Side-chain swaps in a minibinder against a GNAT family acetyltransferase

The starting design was a 69-residue minibinder that laid two helices against its target, a GNAT family acetyltransferase from the Terrabacteria group. Every structure here, and every gain, loss or tie, was computed rather than measured.

Target sequence: MLTFQPVTPENEAHVARIFAGDEAQYWVHYNTYWLDNSRTVPGVEARLIYEAGASEPLGFIAYGQHYADEALTEAVLGSLEIIHMVIDAPHQRRGYGREATLQAIRALRDWPGQHRIVIAHNPSNGPARHLYESLGFVVCGENYDGDPLLELQGDPQ

Starting design: MDPSLRGALKFFAKSRWKVADTLAQKKRAAERIEKKFERFGQSYQDMKDLMWEELGVDPERVDEVMAAS

The predicted pose of the binder on its target:
């Protein structure tokens, strides 16, 4: 069972150490970018991902308000997003990506009001695309980067 | 350029340029890459330099693609 923990002074150093593989500089950049946005942009949440009882995180996630633009100024009313998620390389291929996605969906469903849930993936990331489709996400367009944007259709299996 | 930012821009450019097959797709990819560079304070020349140095993409080819109608 995974838990999403707030980023605190005690655990913040982990954010820069979580990366999915060979593109370490990419993950360091985007982890810190979304942590910073969570502190300044309305509705953006950032969390470290822990397995229950673990002292060290196995991943990082940002989720919350969906924005239509890269500058994060045009909130899309009624739309929430799983914005950025990385499972640390030593923990990959153990179902944590699926489990973290399911937990993020539950967290977003606790948000007030009725809303759709969206997620984008890098256009070359076939494994992510297949995972999201297996959970009931269906392509609905592209985001501001031209990445495929998917919307959750119904309850995840 | 900060190495973390350079790595992020390299990955963004690679993943979009490599999946673009047609001239129209290449042009859209190049425009999105340029916009991403601009978002992080980098110039069109910085984009071409990075794509040449990291991805082996000829800067004249980038110019041709961007100029396509």
């Amino acid at each position: 069972m995974l838990t999403f923990q707030p980023v605190t002074p005690e655990n913040e150093a982990h954010v820069a150490r979580i990366f999915a593989g060979d593109e370490a500089q990419y993950w360091v950049h985007y982890n810190t970018y979304w942590l910073d946005n969570s502190r300044t942009v309305p509705g953006v949440e950032a969390r470290l991902i822990y397995e229950a009882g673990a002292s060290e995180p196995l991943g990082f996630i940002a989720y919350g308000q969906h924005y239509a633009d890269e500058a994060l100024t045009e909130a899309v009313l009624g739309s929430l997003e799983i914005i950025h998620m990385v499972i640390d390389a030593p923990h990959q291929r153990r179902g944590y990506g699926r489990e973290a996605t399911l937990q993020a969906i539950r967290a977003l469903r606790d948000w007030p009001g009725q809303h759709r849930i969206v997620i984008a993936h890098n256009p070359s990331n076939g494994p992510a695309r297949h995972l999201y489709e297996s959970l009931g996400f269906v392509v609905c367009g592209e985001n501001y980067d031209g990445d495929p944007l998917l919307e959750l259709q119904g309850d995840p299996q | 350029m900060d190495p973390s930012l350079r790595g992020a821009l390299k990955f963004f450019a690679k993943s979009r340029w490599k999946v673009a097959d047609t001239l129209a797709q290449k042009k859209r990819a190049a425009e999105r890459i340029e916009k991403k560079f601009e978002r992080f304070g980098q110039s069109y020349q910085d984009m071409k330099d990075l794509m040449w140095e990291e991805l082996g993409v000829d800067p004249e080819r980038v110019d041709e693609v961007m100029a396509a109608s």

On the binder's first helix, Ser4, Ala8 and Phe11 lay along the target's mostly helical stretch from Glu23 to Tyr30. Binder Phe12 and Arg16 reached target Asp145 and Asp147, while binder Ser15 and Val19 met the target loop from Asn122 to Ser124. The second helix presented Arg32, Lys36 and Arg39 to an acidic surface and rested Phe40 on target His29. Each variant was built from, and compared with, the best design so far, called the reference.

1. The first variant combined Ser4 to Ile with Arg32 to Leu. Ser4 had hydrogen-bonded to the backbone of target Gln25 and His29, and Arg32 had formed a salt bridge with target Glu142. The model indicated a stronger interface, and this became the reference. Ile4 lay against target Val28 and His29, and Leu32 against target Asp145 and Gly146. Nonpolar packing may have repaid the lost polar bonds, though neither swap was tested alone.

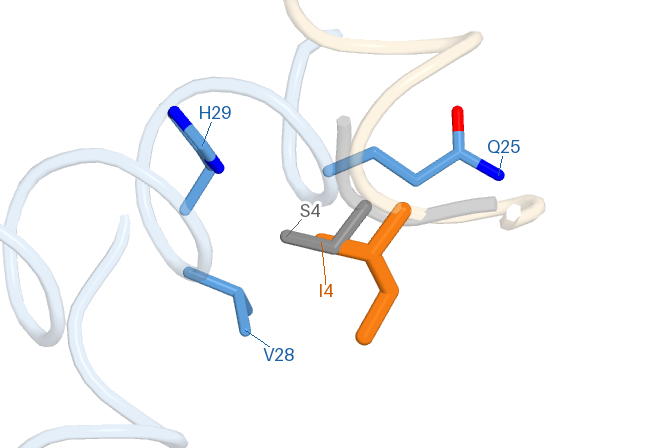
Ser4 to Ile, with the old side chain gray, the new one orange, and target Gln25, Val28 and His29 blue. Each close-up shows one of several predicted models, with close polar atoms joined by dashes; the text counts only contacts that most of the models share.

2. Lys36 to Leu replaced a second-helix residue that formed salt bridges with target Glu70 and Asp145. Relative to the reference, the swap was predicted to strongly disfavor complex formation, and it was dropped. No reliable bound arrangement emerged. Leucine probably left two nearby carboxylates without the positive charge that had balanced them.

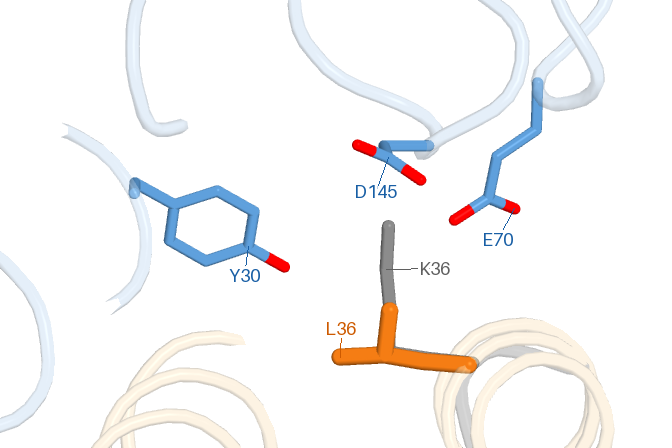
Lys36 to Leu near target Tyr30, Glu70 and Asp145.

3. Lys36 to Ile changed the same bridging lysine, while Phe40 to Tyr added a hydroxyl to the ring touching target His29. With both introduced, predicted binding declined sharply, and neither was kept. The binder could not be placed with confidence. Losing the charge again seemed explanation enough, leaving the tyrosine's effect unknown.

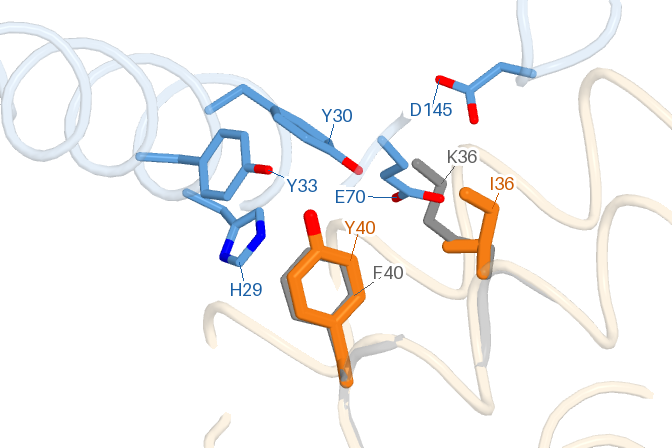
Lys36 to Ile and Phe40 to Tyr, with target His29, Tyr33, Glu70 and Asp145.

4. Arg39 to Phe altered a second-helix residue that leaned on target Glu70 without forming a salt bridge. The computed comparison came out better, and the swap was carried forward. Phe39 kept that contact and added target Tyr33, while binder Phe40 gained target Tyr30. A ring apparently suited this tyrosine-lined surface better than a charge.

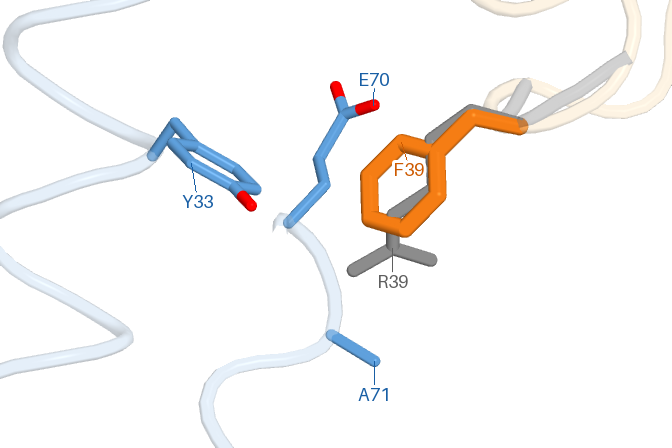
Arg39 to Phe beside target Tyr33, Glu70 and Ala71.

5. Phe11 to Ile replaced the first-helix ring lying on target Glu23 and Tyr26. The variant was predicted to underperform the reference and was set aside. Ile11 touched the same two residues, but binder Phe39 lost target Tyr33 and binder Phe40 lost target Tyr30. A side chain branching close to the backbone may have shifted how the binder sat.

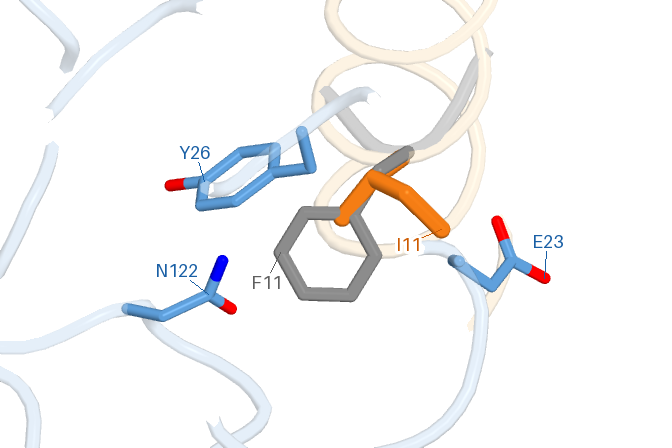
Phe11 to Ile beside target Glu23, Tyr26 and Asn122.

6. Ala8 to Tyr came with Phe11 to Arg. Ala8 had nestled against target Tyr26 and His29, and Phe11 against target Glu23 and Tyr26. The modelled interface was much weaker, so the reference stood. Tyr8 added target Tyr30 and Arg11 formed a salt bridge with target Glu23, yet binder Phe39 and Phe40 lost their contacts with the target's tyrosines. Bulk at position 8 may have displaced the second helix, although the arginine could also have contributed.

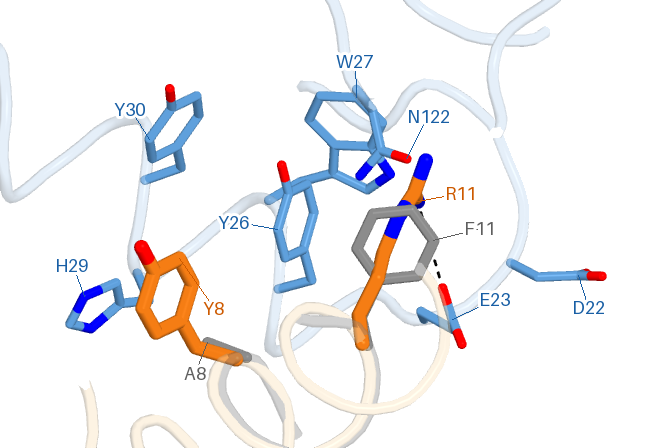
Ala8 to Tyr and Phe11 to Arg, with target Glu23, Tyr26, His29 and Tyr30.

7. Phe11 to Tyr put a hydroxyl on the ring facing target Glu23 and Tyr26. Predicted complex formation seemed essentially unaffected, and Phe11 stayed. Tyr11 held both contacts and also reached target Asn122, suggesting that the shared ring did the useful work.

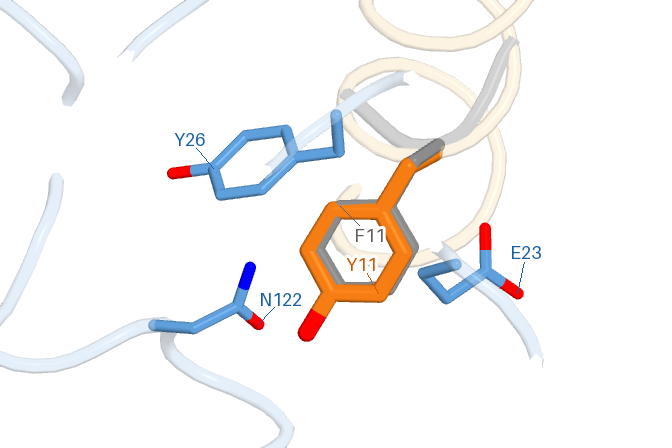
Phe11 to Tyr beside target Glu23, Tyr26 and Asn122.

8. Ala8 to Ser changed the residue against target Tyr26 and His29, and Lys36 to Tyr changed the partner of target Glu70 and Asp145. When both entered the reference, computed binding fell steeply, and the variant was discarded. It gave no dependable structure. The missing lysine charge was the likelier cause, but the serine's share could not be separated.

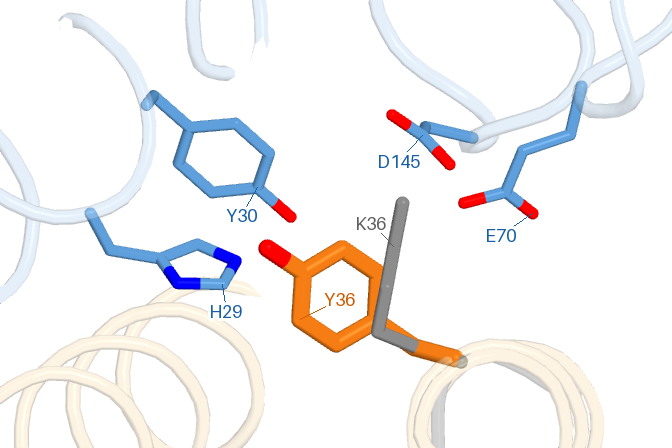
Lys36 to Tyr near target His29, Tyr30, Glu70 and Asp145.

9. Arg16 to Glu was paired with Phe40 to Trp. Arg16 had touched target Pro123 and formed a salt bridge with target Asp147, while Phe40 lay among target His29, Tyr30 and Tyr33. Against the reference, the prediction was far worse, and the pair was rejected. The binding geometry was uncertain, but a glutamate would plausibly repel the aspartate that arginine had attracted.

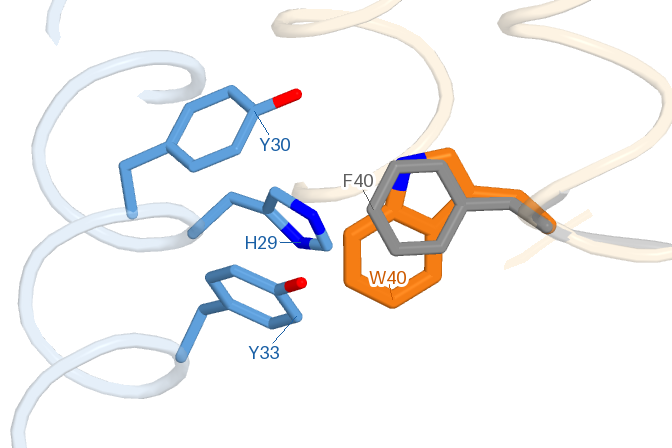
Phe40 to Trp near target His29, Tyr30 and Tyr33.

10. Ile4 to Gly and Gly7 to Thr shifted bulk along the first helix. Ile4 had covered target Gln25, Val28 and His29, whereas Gly7 only grazed target Gln25 and Tyr26. In the calculations, the variant trailed the reference by a wide margin and was dropped. Thr7 hydrogen-bonded to target Gln25 and binder Lys10 paired with target Glu23, but Gly4 made little contact, and binder Phe39 and Phe40 lost aromatic partners. Glycine's missing side chain and low helix propensity may have outweighed the new bonds.

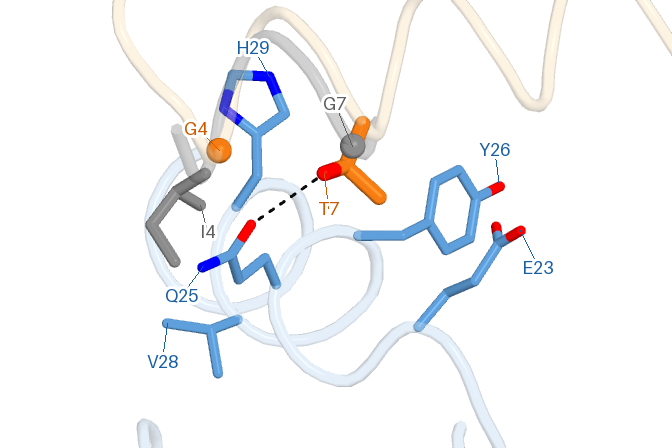
Ile4 to Gly and Gly7 to Thr, with target Glu23, Gln25, Tyr26, Val28 and His29.

11. Ser15 to Gln accompanied Phe40 to Trp. Ser15 had hydrogen-bonded to target Asn122, and Phe40 had contacted target His29, Tyr30 and Tyr33. The model reported a strengthened interface, making this the reference. Gln15 hydrogen-bonded to target Ser124 and Trp40 lay against target His29 and Tyr33, though binder Phe39 lost that tyrosine. Either swap could have helped. Since tryptophan was tolerated here, the charge reversal looked the likelier problem in variant 9.

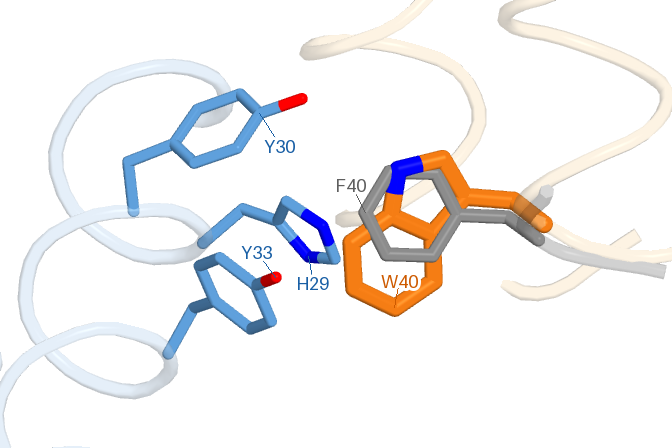
Phe40 to Trp near target His29, Tyr30 and Tyr33.

12. Gln15 to Ser restored the original residue, alongside Arg16 to Lys. Gln15 had bonded to target Ser124, and Arg16 had engaged target Pro123, Asp147 and the backbone of Asp145. The pair was predicted to favor complex formation, and both were carried forward. Ser15 only brushed target Asn122, while Lys16 kept the salt bridge and backbone hydrogen bond. These sparser contacts did not explain the gain.

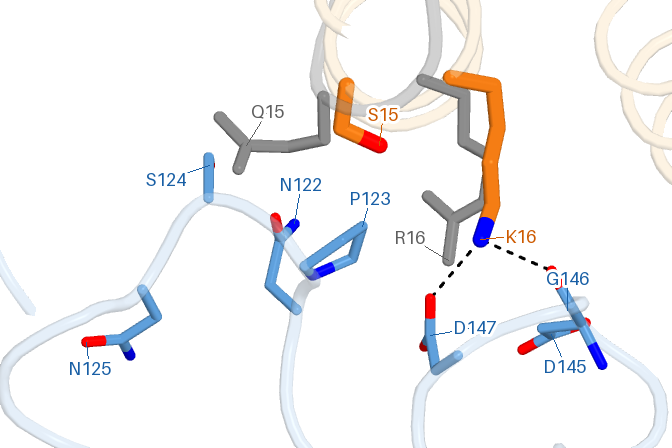
Gln15 to Ser and Arg16 to Lys, with target Asn122, Pro123, Ser124, Asp145 and Asp147.

13. Phe11 to Asn replaced the ring on target Glu23 and Tyr26, and Lys16 to Tyr replaced the amine bonded to target Asp145 and Asp147. With these introduced, expected binding dropped greatly, and the reference was retained. No trustworthy placement was found. As in variant 9, position 16 had lost its positive charge, a plausible cause, though the short asparagine may also have cost packing.

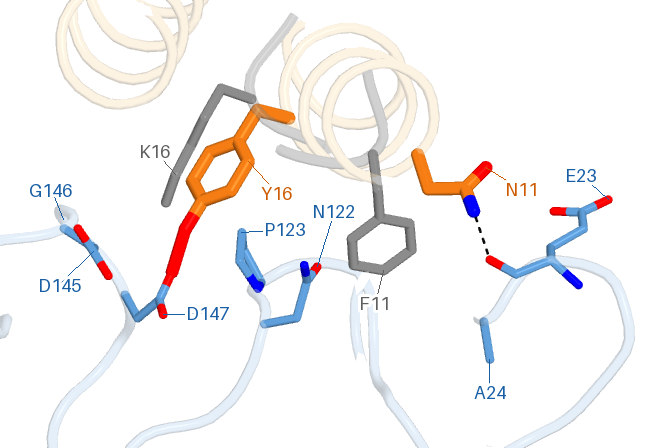
Phe11 to Asn and Lys16 to Tyr, with target Glu23, Asn122, Asp145 and Asp147.

14. Leu32 to Tyr and Lys36 to Tyr placed rings on successive turns of the second helix. Leu32 had rested on target Asp145 and Gly146, and Lys36 had bridged target Glu70 and Asp145. The computed result was far worse than the reference, and neither swap was kept. The bound orientation was unresolved, probably reflecting the lost salt bridges once more.

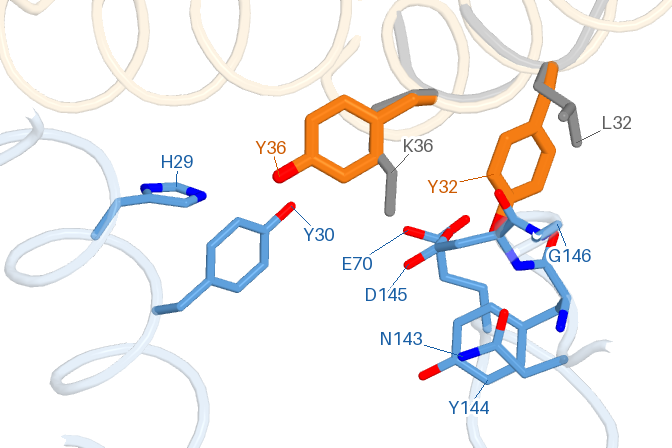
Leu32 to Tyr and Lys36 to Tyr, with target Glu70, Tyr144, Asp145 and Gly146.

15. Phe11 to Gln, facing target Glu23 and Tyr26, was combined with Ala30 to Leu, at a second-helix position with no consistent target contact. The variant was predicted to perform like the reference, which stayed in place. Gln11 kept both contacts and hydrogen-bonded to target Glu23, while Leu30 remained unengaged. The new bond may have compensated for the missing ring.

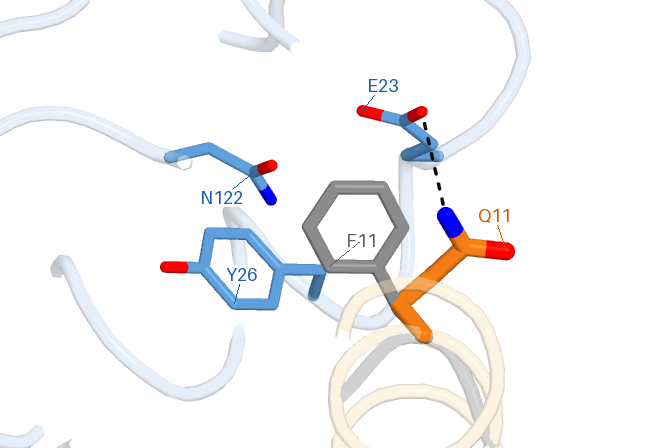
Phe11 to Gln beside target Glu23, Tyr26 and Asn122.

16. Leu5 to Val changed a residue that scarcely reached target His29, and Lys36 to His changed the link to target Glu70 and Asp145. The model pointed to a far weaker interface, and the variant was set aside. Its contacts could not be read reliably. Histidine, shorter than lysine and mostly uncharged at neutral pH, probably could not hold both acids.

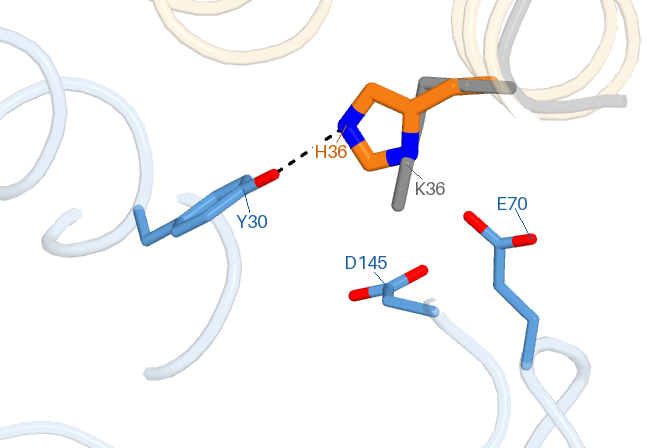
Lys36 to His near target Tyr30, Glu70 and Asp145.

The best design overall was variant 12, which carried Ser4 to Ile, Arg16 to Lys, Arg32 to Leu, Arg39 to Phe and Phe40 to Trp. Its predicted binding was far better than that of the starting design, and its interface was modelled with confidence.

Final design: MDPILRGALKFFAKSKWKVADTLAQKKRAAELIEKKFEFWGQSYQDMKDLMWEELGVDPERVDEVMAAS

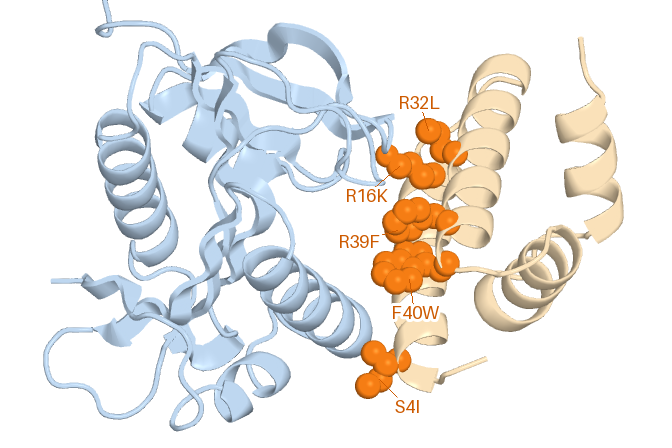
The final complex, with the target pale blue, the binder pale orange and side chains that differ from the start as orange spheres.

Above all, the predictions favored positive charge facing the target's aspartates and Glu70. Binder Lys36 bridged target Glu70 and Asp145, and every variant lacking it fared far worse. Binder Lys16 paired with target Asp147; arginine also served there, whereas variants carrying glutamate or tyrosine did poorly.

Around these charges, the predictions favored nonpolar packing: binder Ile4 on target Val28 and His29, binder Leu32 on target Asp145 and Gly146, and binder Phe39 against target Glu70. Binder Trp40 lay on target His29 and Tyr33 and hydrogen-bonded to target Tyr30. Of these swaps, only the one at position 39 was shown to help by itself. Binder Phe12 also touched target Asp145 but was never varied. Binder position 11 accepted phenylalanine, tyrosine and apparently glutamine over target Glu23 and Tyr26.

The predictions argued against removing either positive charge and against isoleucine at binder position 11. Less certainly, because the swaps came in pairs, they argued against a large ring at position 8 or glycine at position 4. Added local contacts were no assurance of a predicted gain, especially when the second helix lost packing against the target's aromatic residues.